# Residue swaps in a helical minibinder against the anti-CBASS protein Acb1

The target is the anti-CBASS protein Acb1; the sequence used may cover only one of its domains.

Target sequence: MTPFRESVKGTYAAVKFTEDTLDRIEKLQEFYDLPNAVPRDKLHSTILYSRVYVPFIPEEGEKFLGSLCHLKVFETQSGTNALVLAFESDYMQFRHDIGTALGATWDYPEYVPHITLSYDVGARKFGTDLEFDLEIVRSHEYVEDLDLEWTTKL

Starting binder, the first reference: QPPPPLSAEQMAKIADAMAAYFNSLKKRRKGGDEEDNLIAQIEWLMQQAKKMKKNGDDDDEEEIQNLLLQVFILLKKLEKSLQ

This is the structural model for those sequences.
Amino acid sequence: MTPFRESVKGTYAAVKFTEDTLDRIEKLQEFYDLPNAVPRDKLHSTILYSRVYVPFIPEEGEKFLGSLCHLKVFETQSGTNALVLAFESDYMQFRHDIGTALGATWDYPEYVPHITLSYDVGARKFGTDLEFDLEIVRSHEYVEDLDLEWTTKL
Amino acid sequence: QPPPPLSAEQMAKIADAMAAYFNSLKKRRKGGDEEDNLIAQIEWLMQQAKKMKKNGDDDDEEEIQNLLLQVFILLKKLEKSLQ
């Protein structure tokens, strides 16, 4: 039995997309015939993954976030090769910066807005002309607590 | 449920985030009277917030929050004028 040491509540914030944006993303997933494609109801883009609580207030309502997209393969900590759709968004950067101003942590040196399209594409390669326009429209933001637990190494 | 008060440091960082976003919007300006008026108002309010955060006075926190709310409202108006 792991002794209770500390219950750490972090903050997760993300966006969901409009039906039209979800339709466009699904067509992209179908075009590439992606293995392990992220289901429609799981498509999102993270604003914050903070190891400490912050009082981030989620915005309601539709918002155009950007349109300049490109595909990247990202090696996860578990060793899978996720395919992400990175998109340029001054507004997502702004929302992220509000969160860090409130004290949110971020595990990486930079924030890159993105949508995971596939949990694992295996060894599949993607070509050099992967930059394109795809309108990304948020339907709303949402915020959840992260239940982060620590165990002693002892 | 009222949120806990923000520190002057946190509000200064929020003002910096708003300034960065404002600068990105200014790059898209097309030069009209409404845009120029909104930009001037935002610049003036950001300057007032900057003066107050340099003081670090706890009594100014509510005024700084009100200024930042006004900046946010004007940023939304500027966004609409740029479409």

All structures and outcomes below are computed by a prediction model, and none has been tested in the laboratory.

## 1. L6Y/A17I/Y21N

The first candidate combines L6Y, in the loop before helix 1, with A17I and Y21N, both on helix 1. Together they are predicted to destabilize the complex strongly, and the reference stays unchanged. In the reference, the binder's L6 only grazes the target's L102, A17 sits against the target's F94 and D97, and Y21 packs against D90, Y91 and F94 of the target. With the swaps, the model finds no reliable placement for the binder, so no new contacts can be read. One likely factor is Y21N, which replaces an aromatic ring with a small polar group beside the target's own aromatics, but the three swaps are not separated.

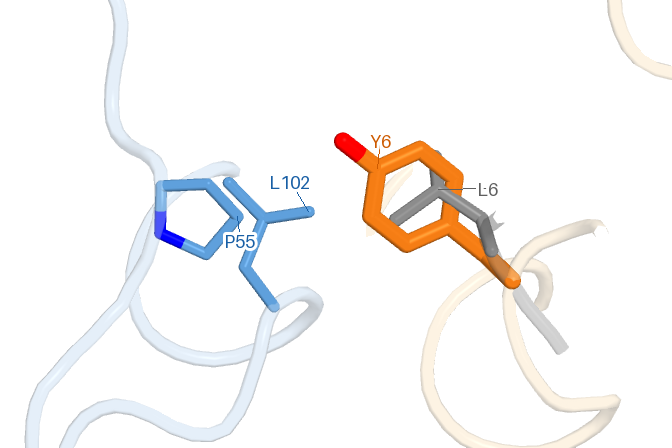
Close-up of L6Y, with the old side chain in gray, the new one in orange and the target's P55 and L102 in blue, the variant being laid onto the reference pose. In every panel, a dashed line is a polar contact in that particular model; some don't hold up in repeat predictions, and the text doesn't count them.

## 2. K13I/Y21F/R28I

This candidate carries K13I, Y21F and R28I, all on helix 1. It is strongly disfavored by the calculation, and the reference is kept. Before the swaps, the binder's K13 lies against the target's A101 and Y21 covers D90, Y91 and F94 of the target, while R28 has no steady partner. Afterwards the predicted interface is too uncertain to describe. Y21F keeps the ring and drops only the hydroxyl, whereas K13I and R28I each remove a positive charge. The loss of charge may contribute, though the set cannot show which swap matters most.

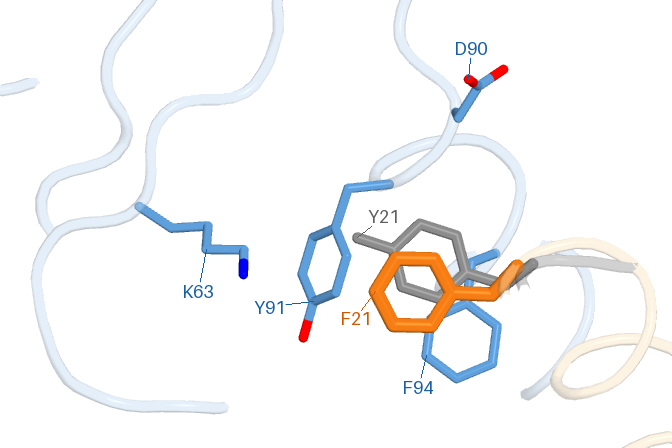
Close-up of Y21F with the target's K63, D90, Y91 and F94, the variant laid onto the reference pose.

## 3. Q10V/I14N

Q10V and I14N alter two helix 1 positions. Predicted affinity falls steeply, and neither swap is carried forward. In the reference, the side chain of the binder's Q10 hydrogen-bonds to the backbone of the target's L102, and I14 packs on the target's I98. The candidate yields no dependable pose to compare. The chemistry is unfavorable at both places: valine's side chain cannot form a hydrogen bond, and asparagine sets a polar group against a greasy isoleucine. Either change, or both, could underlie the result.

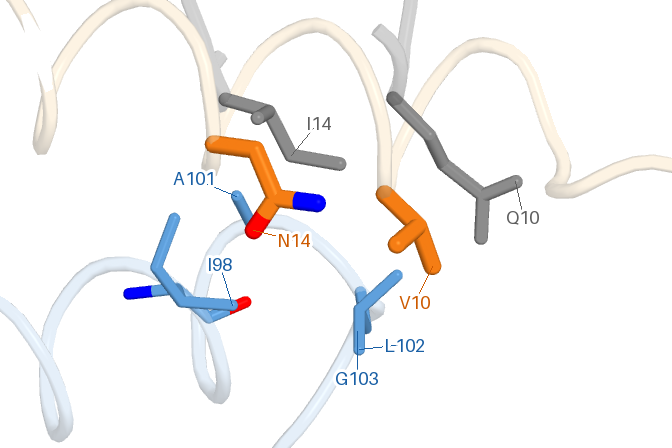
Close-up of Q10V and I14N with the target's I98, A101, L102 and G103, the variant laid onto the reference pose.

## 4. Y21I/F72R

Here Y21I on helix 1 is paired with F72R on helix 3. The pair is predicted to destabilize the complex by a large margin, so the reference stands. Both original side chains are aromatic and both touch the target's F94; the binder's Y21 also reaches the target's D90 and Y91. Once they are replaced, the model has no settled arrangement of the two proteins. Losing two rings from the surroundings of F94 is a plausible cause, but the pair does not reveal whether one swap alone would do the same.

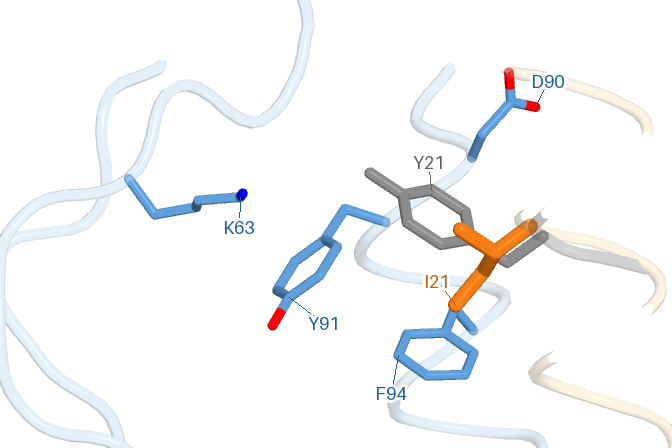
Close-up of Y21I with the target's K63, D90, Y91 and F94, the variant laid onto the reference pose.

## 5. K13V/I14A

K13V and I14A change neighboring residues on helix 1. The calculation strongly disfavors them, and the reference does not move. The binder's K13 originally packs on the target's A101, and I14 packs on the target's I98. Both replacements are shorter than the residues they displace, which probably leaves less surface to cover the target here. That remains an inference, because the predicted pose is unreliable and the two swaps arrive together.

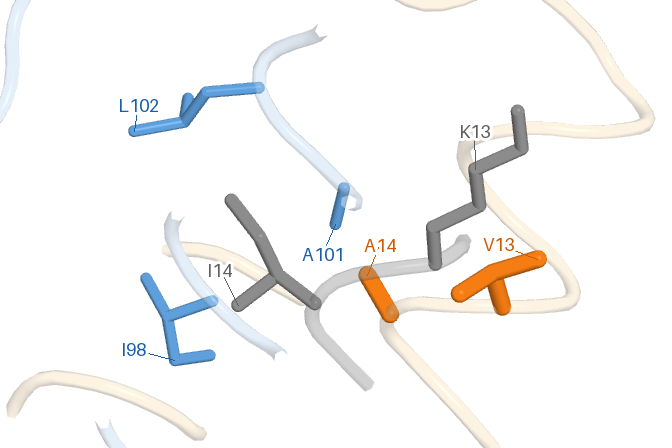
Close-up of K13V and I14A with the target's I98, A101 and L102.

## 6. K13M/R28K/E79F

This candidate joins K13M and R28K on helix 1 to E79F on helix 3. It is expected to reduce affinity sharply, and the reference is retained. The binder's K13 rests on the target's A101, R28 has no lasting contact, and E79 forms a salt bridge with the target's K63. No trustworthy interface emerges from the new sequence. Phenylalanine has no charge with which to answer K63, so the lost salt bridge is a reasonable suspect. R28K, which preserves a positive charge, looks milder on paper, but its share is unknown.

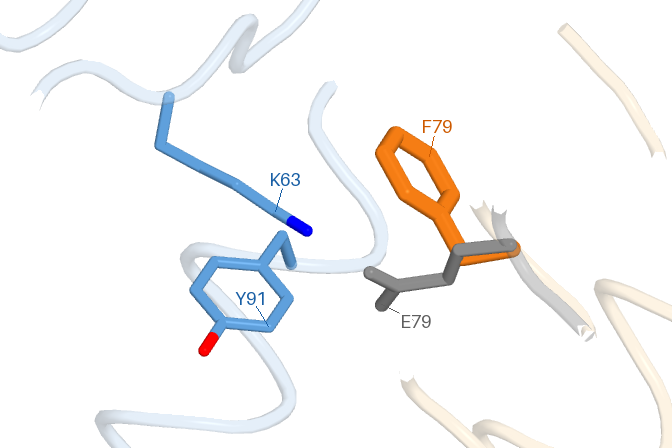
Close-up of E79F with the target's K63 and Y91, the variant laid onto the reference pose.

## 7. Q10L/K13M/I14W

Q10L, K13M and I14W fall close together on helix 1. Predicted affinity drops heavily, and the reference is not replaced. These positions supply the hydrogen bond from the binder's Q10 to the backbone of the target's L102, the packing of K13 on the target's A101, and that of I14 on the target's I98. The model cannot place the altered binder with confidence. Leucine cannot replace glutamine's hydrogen bond, and tryptophan is much larger than isoleucine; a problem of size or polarity is likely, but it cannot be assigned to one residue.

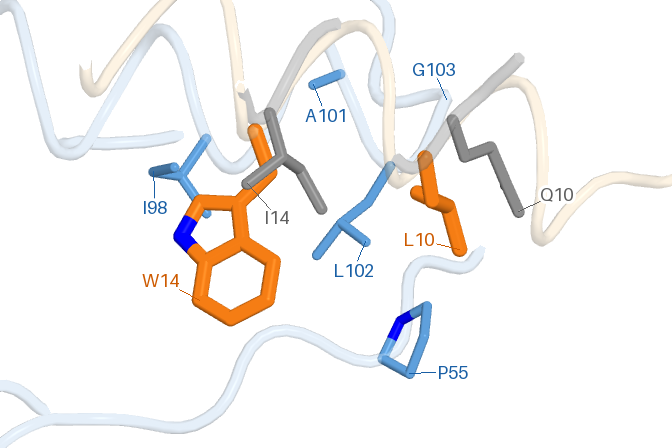
Close-up of Q10L and I14W with the target's P55, I98, A101, L102 and G103, the variant laid onto the reference pose.

## 8. I14F/Y21L

I14F and Y21L are both on helix 1. The complex is predicted to be strongly destabilized, leaving the reference as it was. I14F puts a ring where the binder's isoleucine packed on the target's I98, while Y21L removes one from the patch formed by the target's D90, Y91 and F94. No firm pose survives to show where either new side chain would go. Both swaps keep a hydrophobic residue, which suggests that greasiness alone is not enough here and that shape probably matters too.

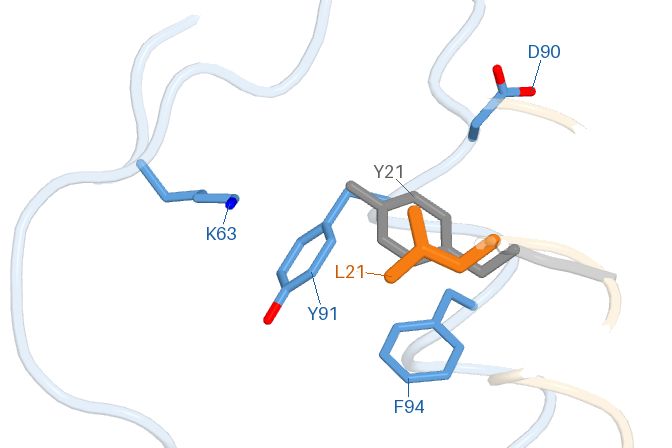
Close-up of Y21L with the target's K63, D90, Y91 and F94, the variant laid onto the reference pose.

## 9. K13R/Y21R/R28H

K13R, Y21R and R28H are spread along helix 1. The calculation disfavors the set by a wide margin, and none of it is kept. The binder's K13 packs on the target's A101, Y21 on the target's D90, Y91 and F94, and R28 on nothing steady. The new contacts are undefined. K13R preserves charge, so the more drastic change is probably Y21R, which gives up the aromatic ring, even though the target's D90 might welcome a positive charge. The swaps are not tested singly.

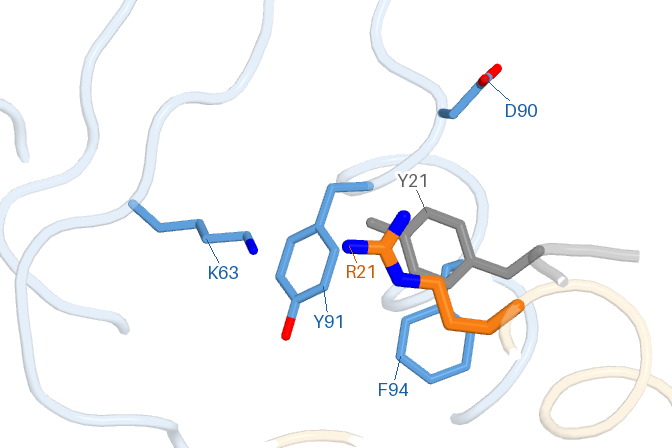
Close-up of Y21R with the target's K63, D90, Y91 and F94.

## 10. L6Y/A17H/Y21V

L6Y in the leading loop is combined with A17H and Y21V on helix 1. Predicted affinity again falls far below the reference, which is left in place. The binder's L6 has only a marginal contact with the target's L102, whereas A17 packs on the target's F94 and D97 and Y21 on D90, Y91 and F94. The prediction offers no clear replacement for these contacts. Histidine is considerably bulkier than alanine and valine has no ring, so a poor fit near F94 is likely, with the blame undivided.

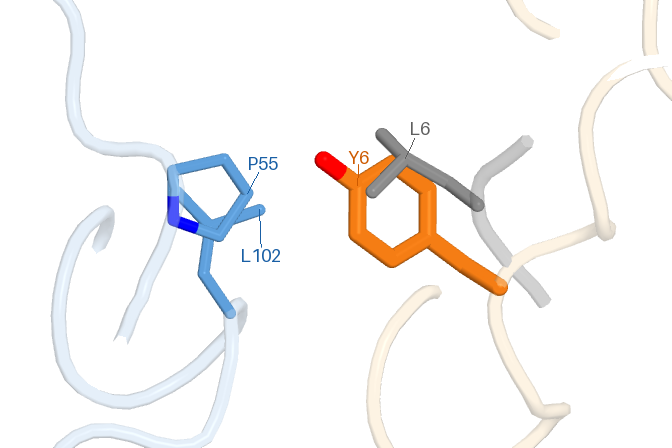
Close-up of L6Y with the target's P55 and L102, the variant laid onto the reference pose.

## 11. I14K/E79Q

I14K on helix 1 is joined by E79Q on helix 3. The pair is expected to reduce affinity greatly, and the reference holds. Originally, the binder's I14 packs on the target's I98, and E79 makes a salt bridge with the target's K63. The variant's binding position is not resolved. I14K places a charge against a hydrophobic residue, while E79Q keeps much of the size of glutamate but loses its charge. Both are plausible costs, and the pair does not rank them.

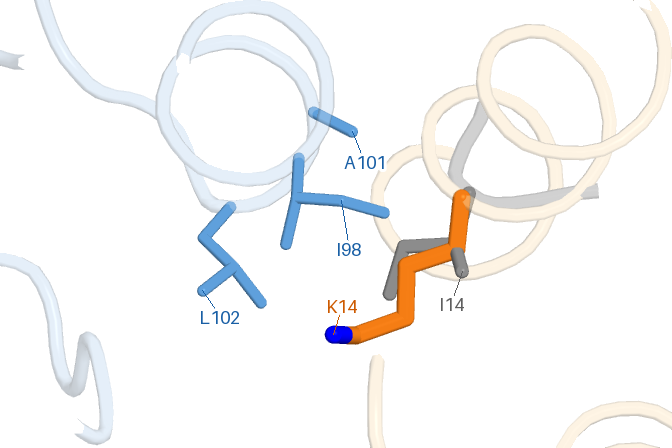
Close-up of I14K with the target's I98, A101 and L102, the variant laid onto the reference pose.

## 12. Y21V/F72V/E79R

This candidate has Y21V on helix 1 with F72V and E79R on helix 3. It is predicted to destabilize the complex severely, so the reference persists. The binder's Y21 and F72 both pack on the target's F94, Y21 also meets D90 and Y91, and E79 pairs with the target's K63. None of this can be traced in the uncertain new model. Besides the two lost rings, arginine would bring a positive charge towards positively charged K63, a likely source of repulsion, though not a proven one.

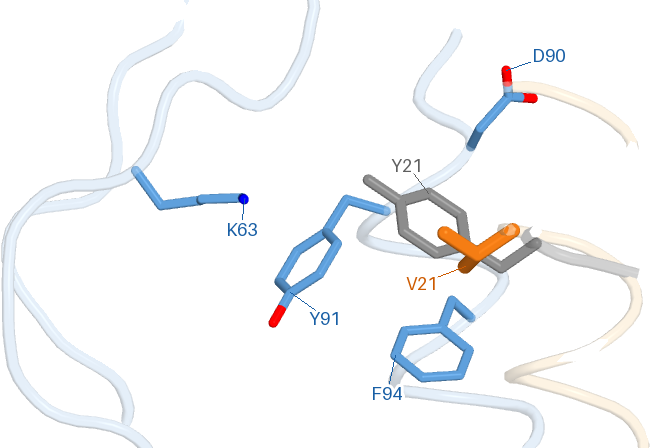
Close-up of Y21V with the target's K63, D90, Y91 and F94, the variant laid onto the reference pose.

## 13. F72R/K80D

F72R and K80D both lie on helix 3. The pair is favored by the calculation, with a plain gain, and both swaps enter the new reference. The binder's F72 packed on the target's F94. R72 still does, and adds a salt bridge with the target's E59 and a hydrogen bond to the target's Y91. Residue 80 has no steady target contact before or after. The gain probably owes something to R72 pairing its charge with E59, though D80 may contribute in ways the contacts do not show. F72R was also present in candidate 4, so arginine here is not ruinous in itself, at least alongside D80.

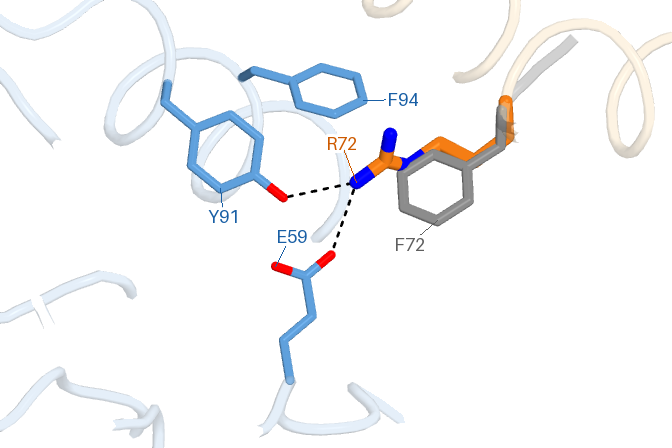
Close-up of F72R with the target's E59, Y91 and F94.

## 14. L6I/Y21A

L6I in the first loop accompanies Y21A on helix 1. Measured against the new reference, predicted affinity falls by a large amount, and both swaps are dropped. The binder's L6 barely meets the target's L102, and L6I is a modest change between similar hydrophobic residues. Y21A is more drastic, stripping away the ring that packs on the target's D90, Y91 and F94. The model no longer commits to a pose. The loss of the ring is the likelier cause, although L6I is not tested apart from it.

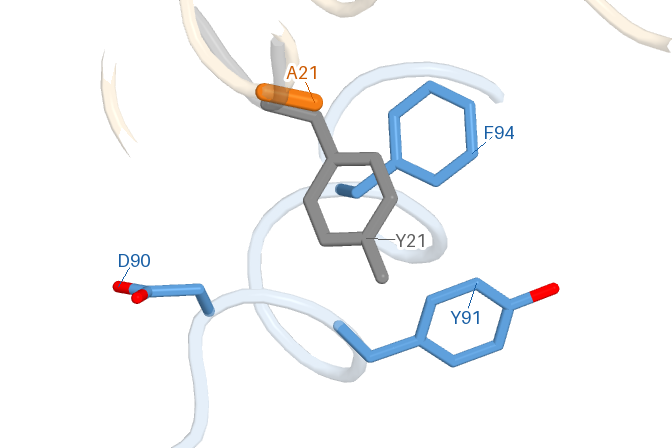
Close-up of Y21A with the target's D90, Y91 and F94, the variant laid onto the reference pose.

## 15. I14V/S24R/K76Y

I14V and S24R on helix 1 come with K76Y on helix 3. The trio is predicted to stabilize the complex greatly, and all three swaps are carried forward. The binder's V14 keeps the packing on the target's I98. R24 still touches the target's D90, now also through a salt bridge, and reaches Q93. K76 had sat near the target's K63, like charge beside like; Y76 instead hydrogen-bonds to the target's E59 and packs on E59, Y91 and F94. D80 also gains a salt bridge with K63. Better-matched charges probably help, despite new like-charge proximities between R72 and the target's R95 and between E79 and D90. The share of each swap is unknown.

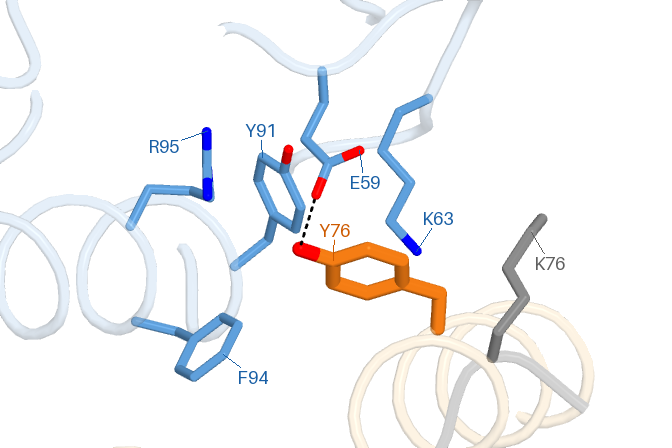
Close-up of K76Y with the target's E59, K63, Y91, F94 and R95.

## 16. Y21F/Q83N

Y21F on helix 1 is paired with Q83N in the loop after helix 3. The pair is plainly disfavored, though less drastically than most earlier losing sets, and the reference remains. The binder's F21 still packs on the target's D90 and F94 but loses its contact with Y91. N83 keeps the packing of Q83 on the target's F64. The missing hydroxyl at position 21 is the likelier reason, since contact changes there and not at 83. One unfavorable feature, the closeness of E79 to the target's D90, actually disappears, so the contacts explain the fall only in part.

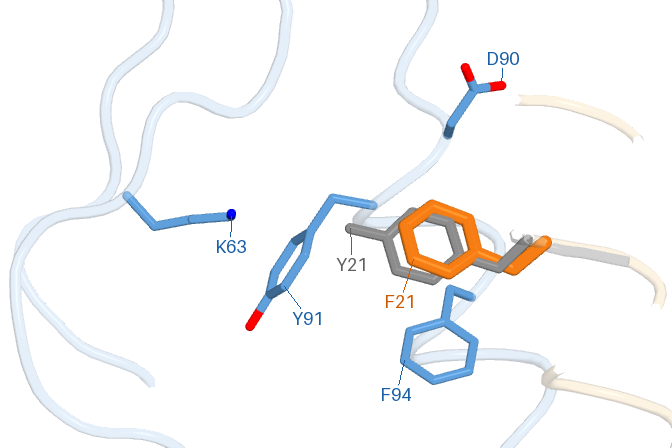
Close-up of Y21F with the target's K63, D90, Y91 and F94.

## 17. V14A/Y21W/R24Y

V14A, Y21W and R24Y all change helix 1. The complex is predicted to be strongly destabilized, and the reference is unaltered. It had the binder's V14 on the target's I98, Y21 on D90, Y91 and F94, and R24 on Q93 and D90, with a salt bridge to D90. The new interface cannot be read reliably. R24Y gives up the positive charge that faced D90, a probable loss, while V14A trims a hydrophobic contact and Y21W enlarges the ring. Any of them might weigh most.

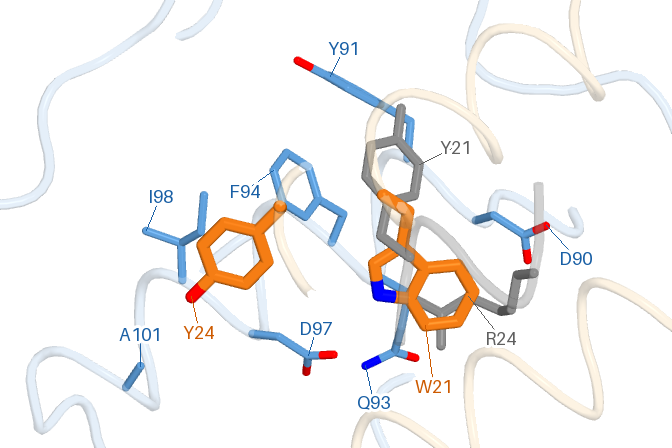
Close-up of Y21W and R24Y with the target's D90, Y91, Q93, F94, D97, I98 and A101.

## 18. A17G/R24T/Y76F

A17G and R24T on helix 1 are joined by Y76F on helix 3. Predicted affinity falls far, and the reference is retained. The binder's A17 packs on the target's F94 and D97, R24 pairs with D90, and Y76 hydrogen-bonds to E59 while packing on E59, Y91 and F94. After the swaps the predicted arrangement is no longer dependable. R24T and Y76F both delete polar partners of acidic target residues, a likely handicap. Glycine also tends to loosen a helix, so the cause stays shared.

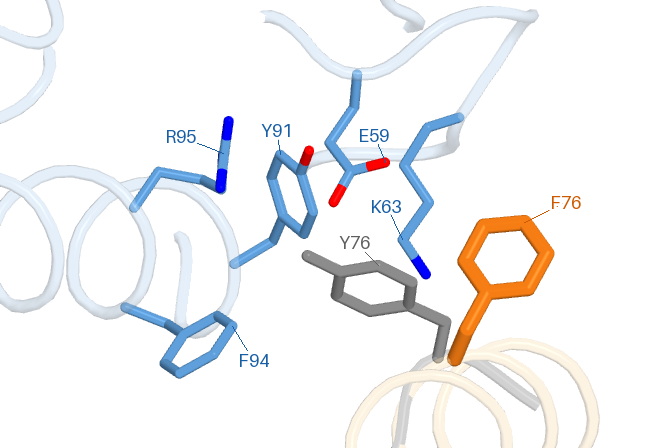
Close-up of Y76F with the target's E59, K63, Y91, F94 and R95, the variant laid onto the reference pose.

## 19. M18N/K54A

M18N on helix 1 is combined with K54A on helix 2. The pair is expected to enhance affinity, a plain rather than large gain, and both swaps join the reference. The contacts do not explain why. The binder's M18 packed on the target's F94, while N18 merely skims F94 and I98; residue 54 has no steady target contact in either version. The benefit may arise away from the interface, but nothing here establishes that.

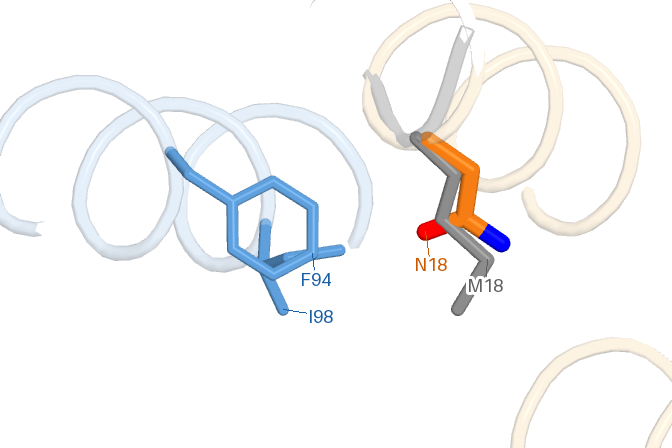
Close-up of M18N with the target's F94 and I98.

## The best design and what the target wants

The best design overall is the last candidate, which unites F72R/K80D, I14V/S24R/K76Y and M18N/K54A. It is predicted to be far better than the starting binder.

Best binder sequence: QPPPPLSAEQMAKVADANAAYFNRLKKRRKGGDEEDNLIAQIEWLMQQAKKMKANGDDDDEEEIQNLLLQVRILLYKLEDSLQ

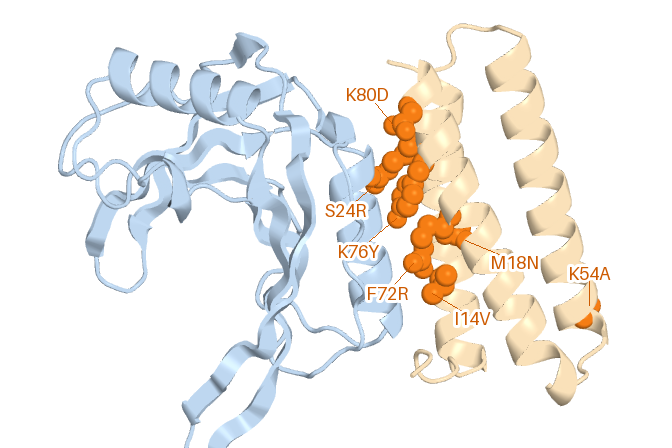
The whole complex, with the target in pale blue, the binder in pale orange and the side chains that differ from the starting binder as orange spheres.

The predictions favor a tyrosine at binder position 21, against the target's D90, Y91 and F94. Every replacement tried there, whether aliphatic, polar, charged or aromatic, belongs to a losing set. Phenylalanine comes closest, in one of its two trials, so both ring and hydroxyl seem worth keeping.

Along the rest of helix 1, the predictions favor glutamine at 10, which can hydrogen-bond to the backbone of the target's L102, and a mid-sized aliphatic residue at 14, against I98. Valine does well there within a winning set, while alanine, aromatic, polar and charged residues appear only in losing ones. Lysine at 13 and alanine at 17 are also best left alone, though every swap at these sites came with others. Arginine at 24 suits the acidic D90. R28 forms a salt bridge with D90 in the best design, another reason to leave it.

On helix 3, charge matching is the theme. E79 and D80 both pair with the target's K63, and losing or reversing the charge at 79 occurs only in losing sets. Tyrosine at 76 offers a hydrogen bond to E59 and packing on Y91 and F94, where lysine sat near K63. Arginine at 72 is favored alongside D80; in the best design it packs on F94 and I98, and its earlier salt bridge with E59 is no longer seen.

What to avoid, then, is positive charge facing K63, the loss of the ring at 21, and polar or oversized side chains against I98. Because nearly all swaps were made in groups, these are preferences drawn from patterns, not proven effects of single residues.